# Reshaping a helical minibinder for an anti-sigma factor antagonist

The target is an anti-sigma factor antagonist from Acidobacteriota: MSPRREKRNTVALEITLREQGDVTILDLNGRATIGLGNDLLNAKLRQVVDSGAKKLLINLAGMTQIDSSGISSVVRTFVTMERSNGSLKLLSPLGRVKEVLAVTRLLAAIPTFEDEAKALASFR

The starting binder has 67 residues: MPPPFDDMEEFLRVLVRAERGELSPEELEEFIREYREYAESTSEEEREIYAAFLEILIEMLEEARRQ

This is the structural model for those sequences.
């Protein structure tokens, strides 16, 4: 009997794309660390930018860990969005993820929200 | 002595200017030189992240040299 119901959540990161009006929302769950998780994050961010999105909200509430590569991907995307007169904003960094963003001072530099409705309203 | 950038908002603005092609290779080289010295002097935790930002700057310099 082959295994049943193998947990696919053992991958490092799961990313769900949502849209609210003209805002693209990425829900990140898991870890953006060296390996498959960072590859998935990089690929999805490139896809969103290439699709022409102008308003990007990254929901970090489900992210438990992020390393320098994941942070670099976010910063590159922020810069690319700003070049195209779009914007990238953050939602609900928690725990260790929040600490890393604070120590690098990114929380002060990238608009960051604790409430999704307020984050969405800020894009107007 | 040119000041290091302690303000991450200013750093991100420099990156955006570079992405827009508004910085010459010479300006980027000077900024990278200052940034490298700063990044190497920080704590180990911060250093890895700041080294990743340095890689972004180096890639932008390479792109600027191709233009």
């Amino acid at each position: 009997m082959s295994p049943r119901r193998e947990k696919r959540n053992t991958v490092a990161l799961e990313i769900t794309l949502r849209e609210q009006g003209d805002v693209t929302i990425l829900d990140l769950n898991g870890r953006a660390t060296i390996g498959l998780g960072n590859d998935l994050l990089n690929a999805k961010l490139r896809q969103v930018v290439d699709s022409g999105a102008k308003k990007l909200l990254i929901n970090l509430a489900g992210m438990t860990q992020i390393d320098s590569s994941g942070i670099s991907s976010v910063v590159r995307t922020f810069v690319t969005m700003e070049r195209s007169n779009g914007s990238l904003k953050l939602l609900s960094p928690l725990g260790r993820v929040k600490e890393v963003l604070a120590v690098t001072r990114l929380l002060a530099a990238i608009p960051t929200f604790e409430d999704e409705a307020k984050a969405l309203a800020s894009f107007r | 002595m040119p000041p290091p950038f302690d303000d991450m908002e200013e750093f991100l603005r420099v990156l955006v200017r570079a992405e827009r092609g508004e910085l010459s290779p010479e300006e980027l080289e000077e900024f990278i030189r200052e940034y490298r010295e700063y990044a190497e002097s920080t704590s180990e935790e911060e250093r890895e992240i700041y080294a990743a930002f340095l890689e972004i700057l180096i890639e932008m310099l390479e792109e600027a040299r191709r233009q």

The site is largely helical. Target residues Ile71, Val75, Phe78, Val79, Val103, Leu106 and Ala109 offer nonpolar surface, accompanied by Arg76, Arg83 and Arg105. The binder meets it mainly with its first and third helices. In the text below, residues numbered 68 and above belong to the target, and lower numbers to the binder.

All structures and outcomes here are computed predictions, not measurements. Each variant is built on the best design so far and compared with it, beginning with the starting binder.

## Glu19→Ala, Ala52→Leu, Phe53→Tyr, Glu59→Asp

Problem: What happens when helix 1 loses a charge and helix 3 gains bulk?

Solution: The variant is predicted to be strongly deleterious, and the pose shifts. Leu52 rests against Ser72 and Asp59 keeps the salt bridge to Arg76, but Ala19 loses Arg83. Tyr53 trades packing on Ile71 and Val75 for a hydrogen bond to the Thr104 backbone, possibly a poor exchange.

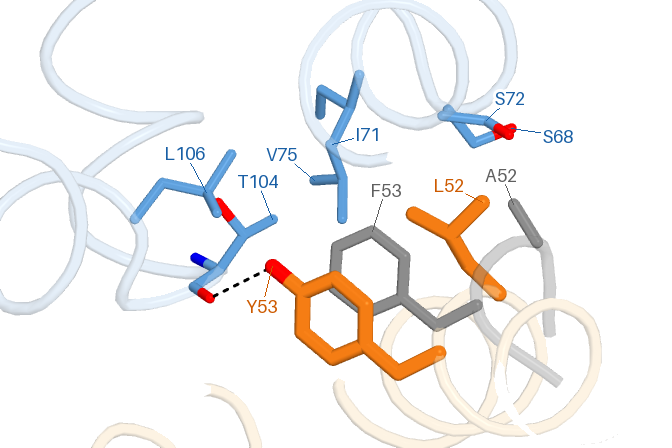
Phe53→Tyr and Ala52→Leu near target Ile71, Ser72 and Val75, with old side chains gray, new ones orange and target residues blue. In every panel, a dashed line is a polar contact in that particular model; some don't hold up in repeat predictions, and the text doesn't count them.

## Met1→Gln, Met8→Pro, Leu12→Val

Problem: Can helix 1 work with smaller side chains?

Solution: The predicted effect is severely deleterious, with no reliable pose. Met1 has no lasting contact to lose, but Met8 normally lies against Arg105, Leu106 and Ala109, and Leu12 against Phe78 and Ala109. Shorter replacements may leave that patch uncovered.

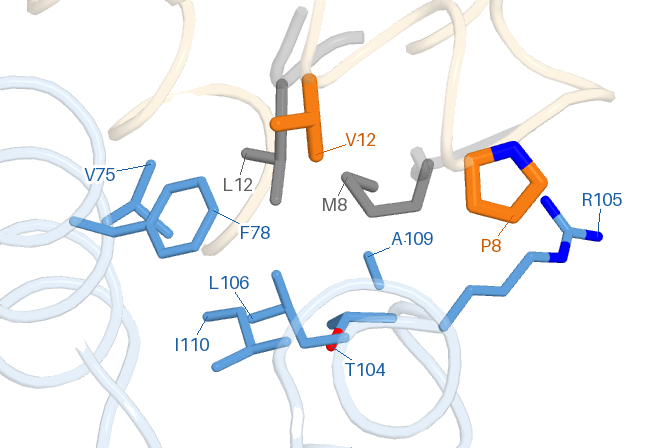
Met8→Pro and Leu12→Val, overlaid on the earlier pose near target Phe78, Arg105 and Ala109.

## Asp6→Glu, Asp7→Ser, Glu9→Gly

Problem: How much do the acids around the start of helix 1 matter?

Solution: These replacements are predicted to be neutral and are not kept. Positions 6 and 7 hold no steady contact, and Gly9 only grazes Ala109, where Glu9 packed. Elsewhere, Glu19 gains a salt bridge to Arg83 and Tyr50 a hydrogen bond to the Thr104 backbone, without net benefit.

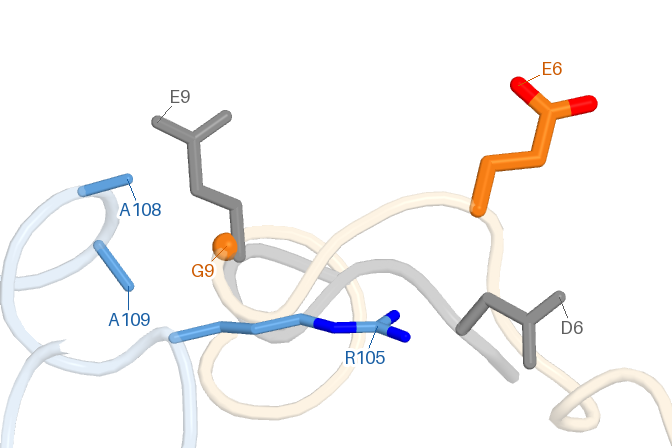
Glu9→Gly and Asp6→Glu beside target Arg105, Ala108 and Ala109.

## Glu48→Trp, Ile56→Leu, Glu59→Gln

Problem: How does helix 3 fare with fewer acids?

Solution: The prediction is deleterious. Trp48 adds packing on Ser68 and Val100, and Leu56 still covers Val75 and Arg76. Uncharged Gln59, however, gives up the Arg76 salt bridge. That loss may contribute, although Glu19 now pairs with the arginine.

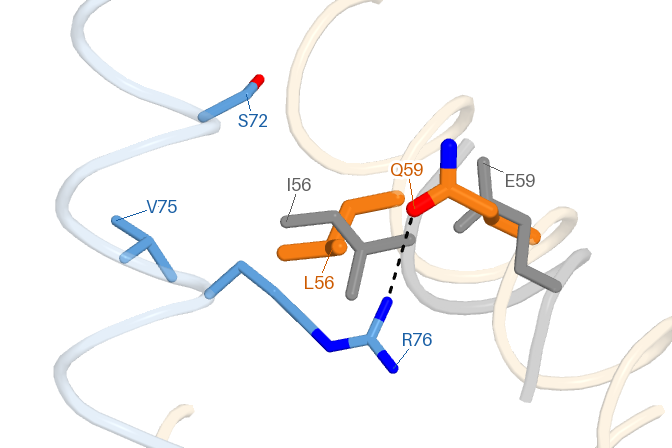
Ile56→Leu and Glu59→Gln next to target Val75 and Arg76.

## Leu12→Tyr, Glu45→Trp, Ala52→Tyr, Ile56→Glu

Problem: Is there room for three aromatic rings and a relocated acid?

Solution: This set is predicted to be heavily deleterious, and no dependable pose emerges. Tyr12 may crowd the space beside Phe78, while Glu56 puts charge where isoleucine covered nonpolar Val75. Positions 45 and 52 previously only brushed the target.

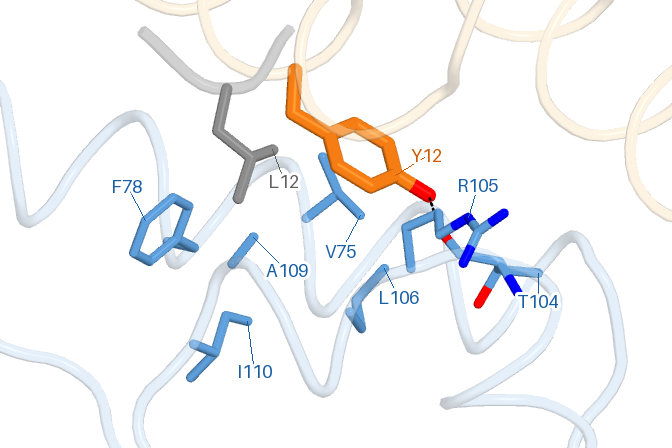
Leu12→Tyr near target Phe78, Ala109 and Ile110.

## Glu9→Ile, Glu19→Ala, Ala52→Leu

Problem: Does a more hydrophobic face suit the site?

Solution: A strongly deleterious effect is predicted. Ile9 meets Ala108, Leu52 reaches Ser68 and Ser72, and Ala19 keeps a backbone hydrogen bond to Arg83. Yet both Ala19 and Val16 leave Val79, and Met8 leaves Leu106 and Ala109, suggesting that helix 1 sits less snugly.

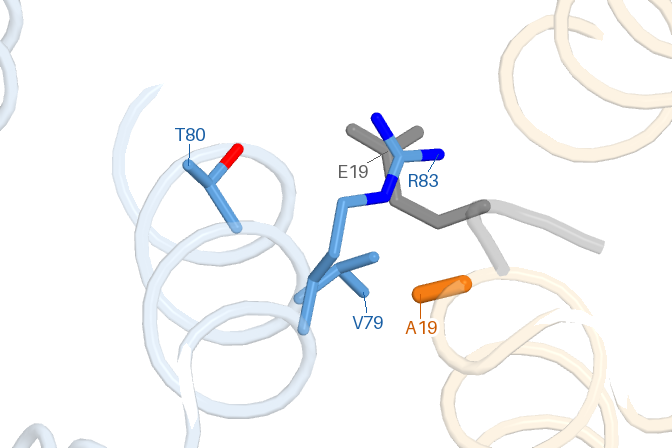
Glu19→Ala beside target Val79, Thr80 and Arg83.

## Met8→Trp, Leu15→Asp, Arg20→Glu, Tyr38→Glu

Problem: Will added acids complement the target's arginines?

Solution: The variant is predicted to be sharply deleterious and has no trustworthy pose. Asp15 replaces a leucine that covered Val79, and burying charge there is probably costly. The side chains that hydrogen-bond to the Glu82 backbone (Arg20) and to Arg105 (Tyr38) also disappear.

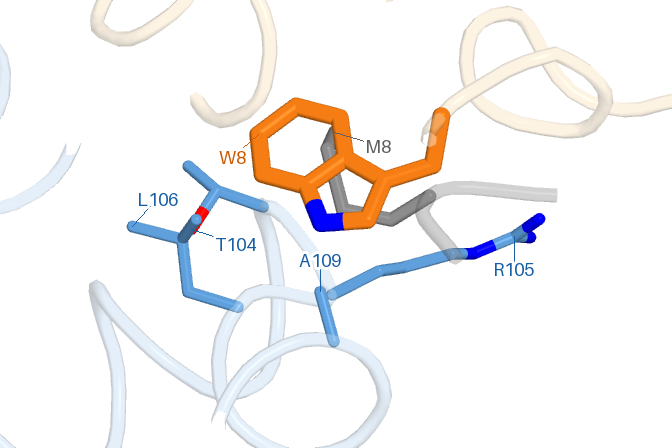
Met8→Trp near target Arg105, Leu106 and Ala109.

## Met8→Glu, Ile49→Val, Tyr50→Asp

Problem: Can acids and a smaller branched residue serve near the target's Thr104 and Arg105?

Solution: The predicted outcome is severely deleterious, with placement uncertain. Valine has less reach than Ile49, which spans Ser68, Ile71 and Thr104. Glu8 and Asp50 also bring charge toward nonpolar Leu106 and Val103, so several causes are plausible.

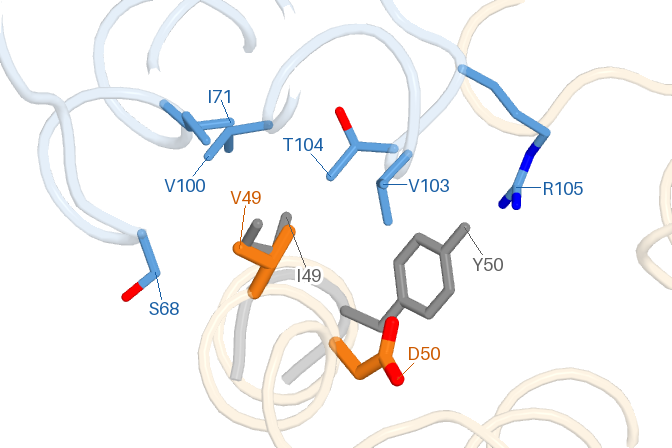
Ile49→Val and Tyr50→Asp near target Ile71, Val103 and Thr104.

## Asp6→Glu, Met8→Pro, Arg20→Lys, Tyr50→Trp

Problem: What do three fairly conservative swaps and a proline do?

Solution: Together they are predicted to be strongly deleterious. Trp50 leans on Thr104 and Glu6 still skims Arg105. Pro8 retains only Arg105 from methionine's contacts, and Lys20 stays against Arg83 but loses the hydrogen bond to Glu82. Both ends of helix 1 thus appear less well held.

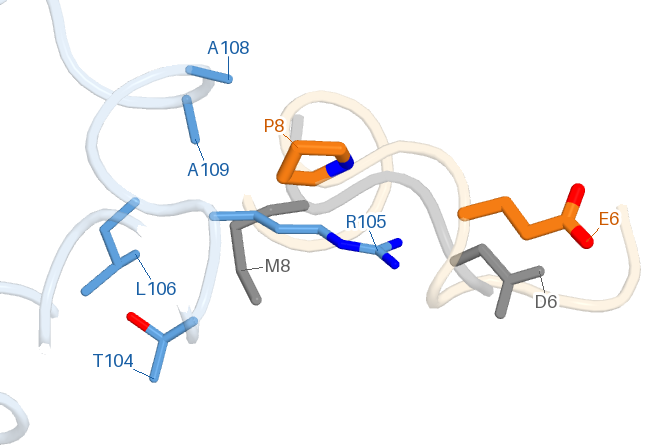
Met8→Pro and Asp6→Glu near target Arg105, Leu106 and Ala109.

## Glu19→Trp, Glu45→Tyr, Glu59→Asp

Problem: Can aromatic rings and a shorter acid stand in for three glutamates?

Solution: The model predicts a heavily deleterious result and settles on no clear pose. Trp19 may be too bulky between Val79 and Arg83, and it cannot offset the arginine's charge. Asp59 reached Arg76 in an earlier variant, so its length is a less obvious explanation.

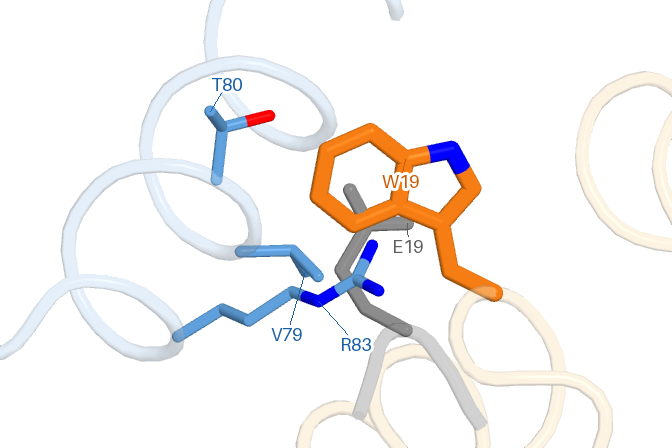
Glu19→Trp beside target Val79, Thr80 and Arg83.

## Leu15→Pro, Glu19→His, Glu48→Arg, Glu59→Arg

Problem: How does the binder respond to more positive charge and a mid-helix proline?

Solution: The combination is predicted to be severely deleterious, leaving the binding mode unresolved. Arg59 would face its like charge in Arg76, His19 removes the acid near Arg83, and Pro15 could bend the helix over Val79.

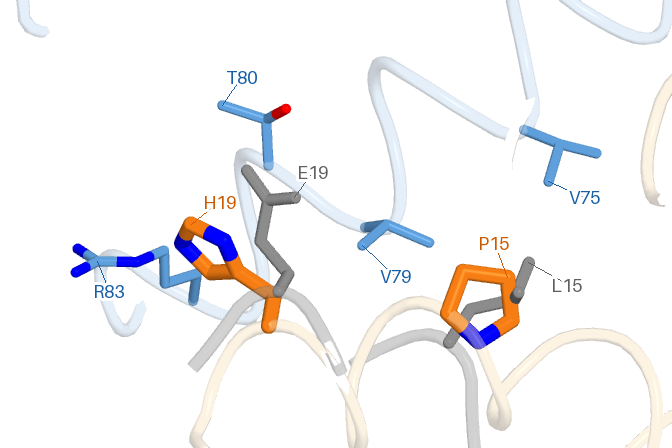
Glu19→His and Leu15→Pro, overlaid on the earlier pose near target Val79 and Arg83.

## Glu9→Asn, Ile49→Leu, Phe53→Tyr, Glu59→Arg

Problem: Does helix 3 accept similar shapes alongside a charge reversal?

Solution: Here the prediction is strongly deleterious, with no convincing pose. Leu49 and Tyr53 alter the two side chains that cover Ile71, and Arg59 probably repels Arg76. Their separate effects cannot be distinguished.

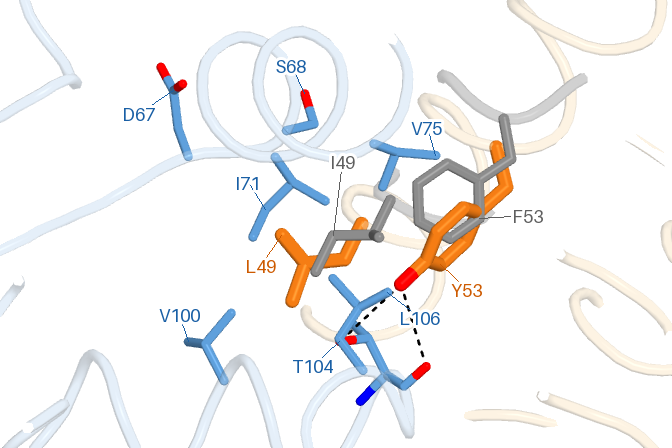
Ile49→Leu and Phe53→Tyr near target Ile71, Val75 and Thr104.

## Met8→Trp, Glu9→Arg, Tyr38→Phe

Problem: What follows from remodeling the binder around the target's Arg105?

Solution: The change is predicted to be sharply deleterious. Trp8 touches Arg105 and Ala109 but misses Leu106, and Arg9 merely brushes Ala108 and Ala109. Phe38 lacks the hydroxyl that bonded to Arg105 and drifts out of steady contact. These losses may add up.

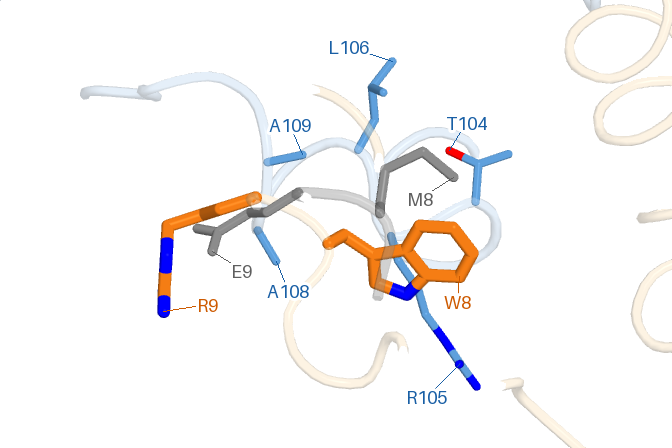
Met8→Trp and Glu9→Arg near target Arg105, Ala108 and Ala109.

## Met8→Gln, Leu12→Ile, Leu15→Met, Glu48→Thr

Problem: Is similar size enough along helix 1?

Solution: The variant is predicted to be severely deleterious and cannot be placed with confidence. Gln8 adds polarity near Leu106, while Ile12 and Met15 reshape the surface facing Phe78 and Val79. The fit may depend on shape as well as size.

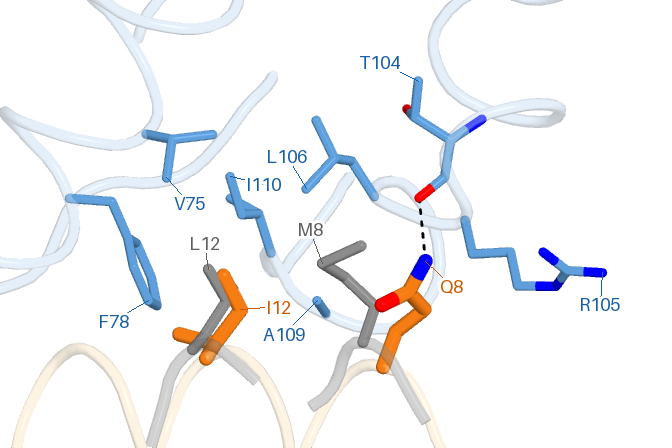
Leu12→Ile and Met8→Gln near target Phe78, Leu106 and Ala109.

## Met1→Gln, Glu9→Gly, Glu19→Asp, Glu46→Val

Problem: What does trimming side chains at four positions do?

Solution: This variant is predicted to be beneficial and becomes the best design so far. Asp19 stays against Val79 and forms a salt bridge with Arg83. Val46 extends its position's packing from Val103 to Thr104, and Tyr50 hydrogen-bonds to the Thr104 backbone. Gln1 and Gly9 make little or no contact.

The neutral variant also had Gly9, an Arg83 salt bridge and the Tyr50 bond. The shorter acid or the nonpolar valine may therefore make the difference, but neither is tested alone.

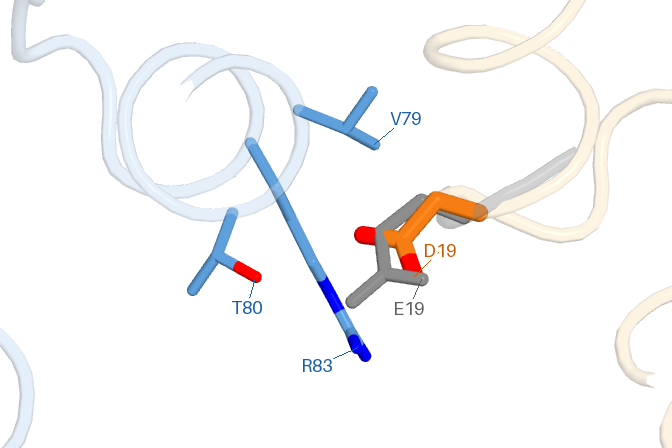
Glu19→Asp beside target Val79, Thr80 and Arg83.

## Pro2→Leu, Tyr35→Phe, Ser41→Arg

Problem: Do replacements in the opening loop and helix 2 matter?

Solution: They are predicted to be beneficial, and all three carry forward. None touches the target steadily before or after. Meanwhile, Val46 loses Thr104 and Glu48 loses Ser68, so the contacts do not explain the gain.

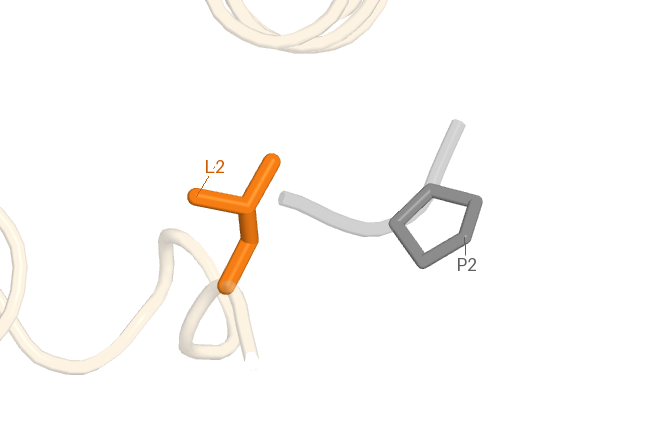
Pro2→Leu, with the old binder overlaid on the new pose and no target residue close enough to draw.

## Asp7→Ser, Met8→Pro, Phe11→Leu

Problem: Can the start of helix 1 change now that Met8 touches only Arg105?

Solution: The predicted effect is strongly deleterious. Pro8 still meets Arg105, positions 7 and 11 remain out of steady contact, and Ile56 loses Val75. Contacts explain little here, though proline or the smaller Leu11 might disturb the binder's own fold.

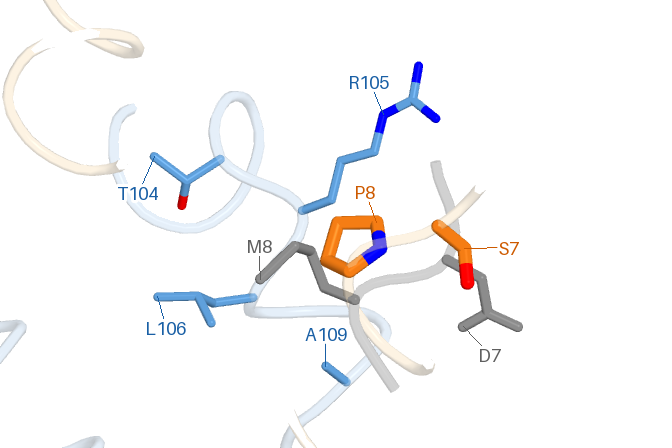
Met8→Pro and Asp7→Ser near target Arg105, Leu106 and Ala109.

## What this target wants

The best design overall combines Met1→Gln, Pro2→Leu, Glu9→Gly, Glu19→Asp, Tyr35→Phe, Ser41→Arg and Glu46→Val. It is predicted to bind far better than the start, with a confidently modeled interface.

Its sequence is: QLPPFDDMGEFLRVLVRADRGELSPEELEEFIREFREYAERTSEEVREIYAAFLEILIEMLEEARRQ

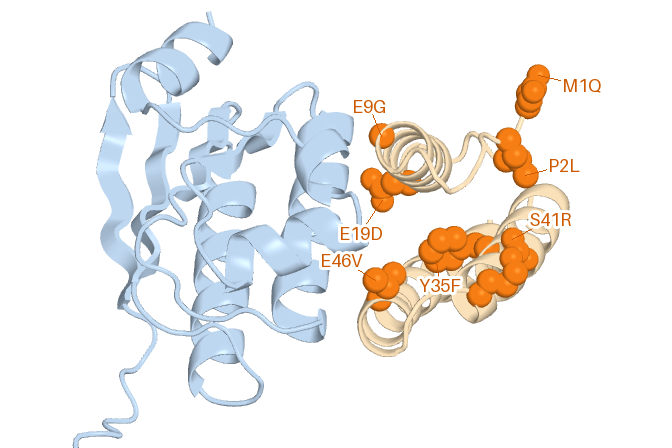
The final complex, with the target pale blue, the binder pale orange and side chains that differ from the start as orange spheres.

The predictions favor two nonpolar strips on the binder. In helix 1, Leu12 covers the target's Phe78, Ala109 and Ile110, while Leu15 and Val16 cover Val79. In helix 3, Val46 meets Val103, and Ile49, Phe53 and Ile56 spread across Ile71, Val75 and Leu106.

Around these, the favored design pairs acids with target arginines: Asp19 with Arg83, Glu45 with Arg96 and Glu59 with Arg76. Arg20 and Tyr50 hydrogen-bond to the target backbone at Glu82 and Thr104, and Met8 rests against Arg105.

The predictions disfavor proline in helix 1, charge in the nonpolar strips, and loss of the acids at 19 and 59. Every variant replacing Met8, Leu12, Leu15, Ile49 or Phe53 is predicted to fare much worse, even with similar side chains. Because those replacements always come in groups, this argues for keeping the set intact without proving each member essential.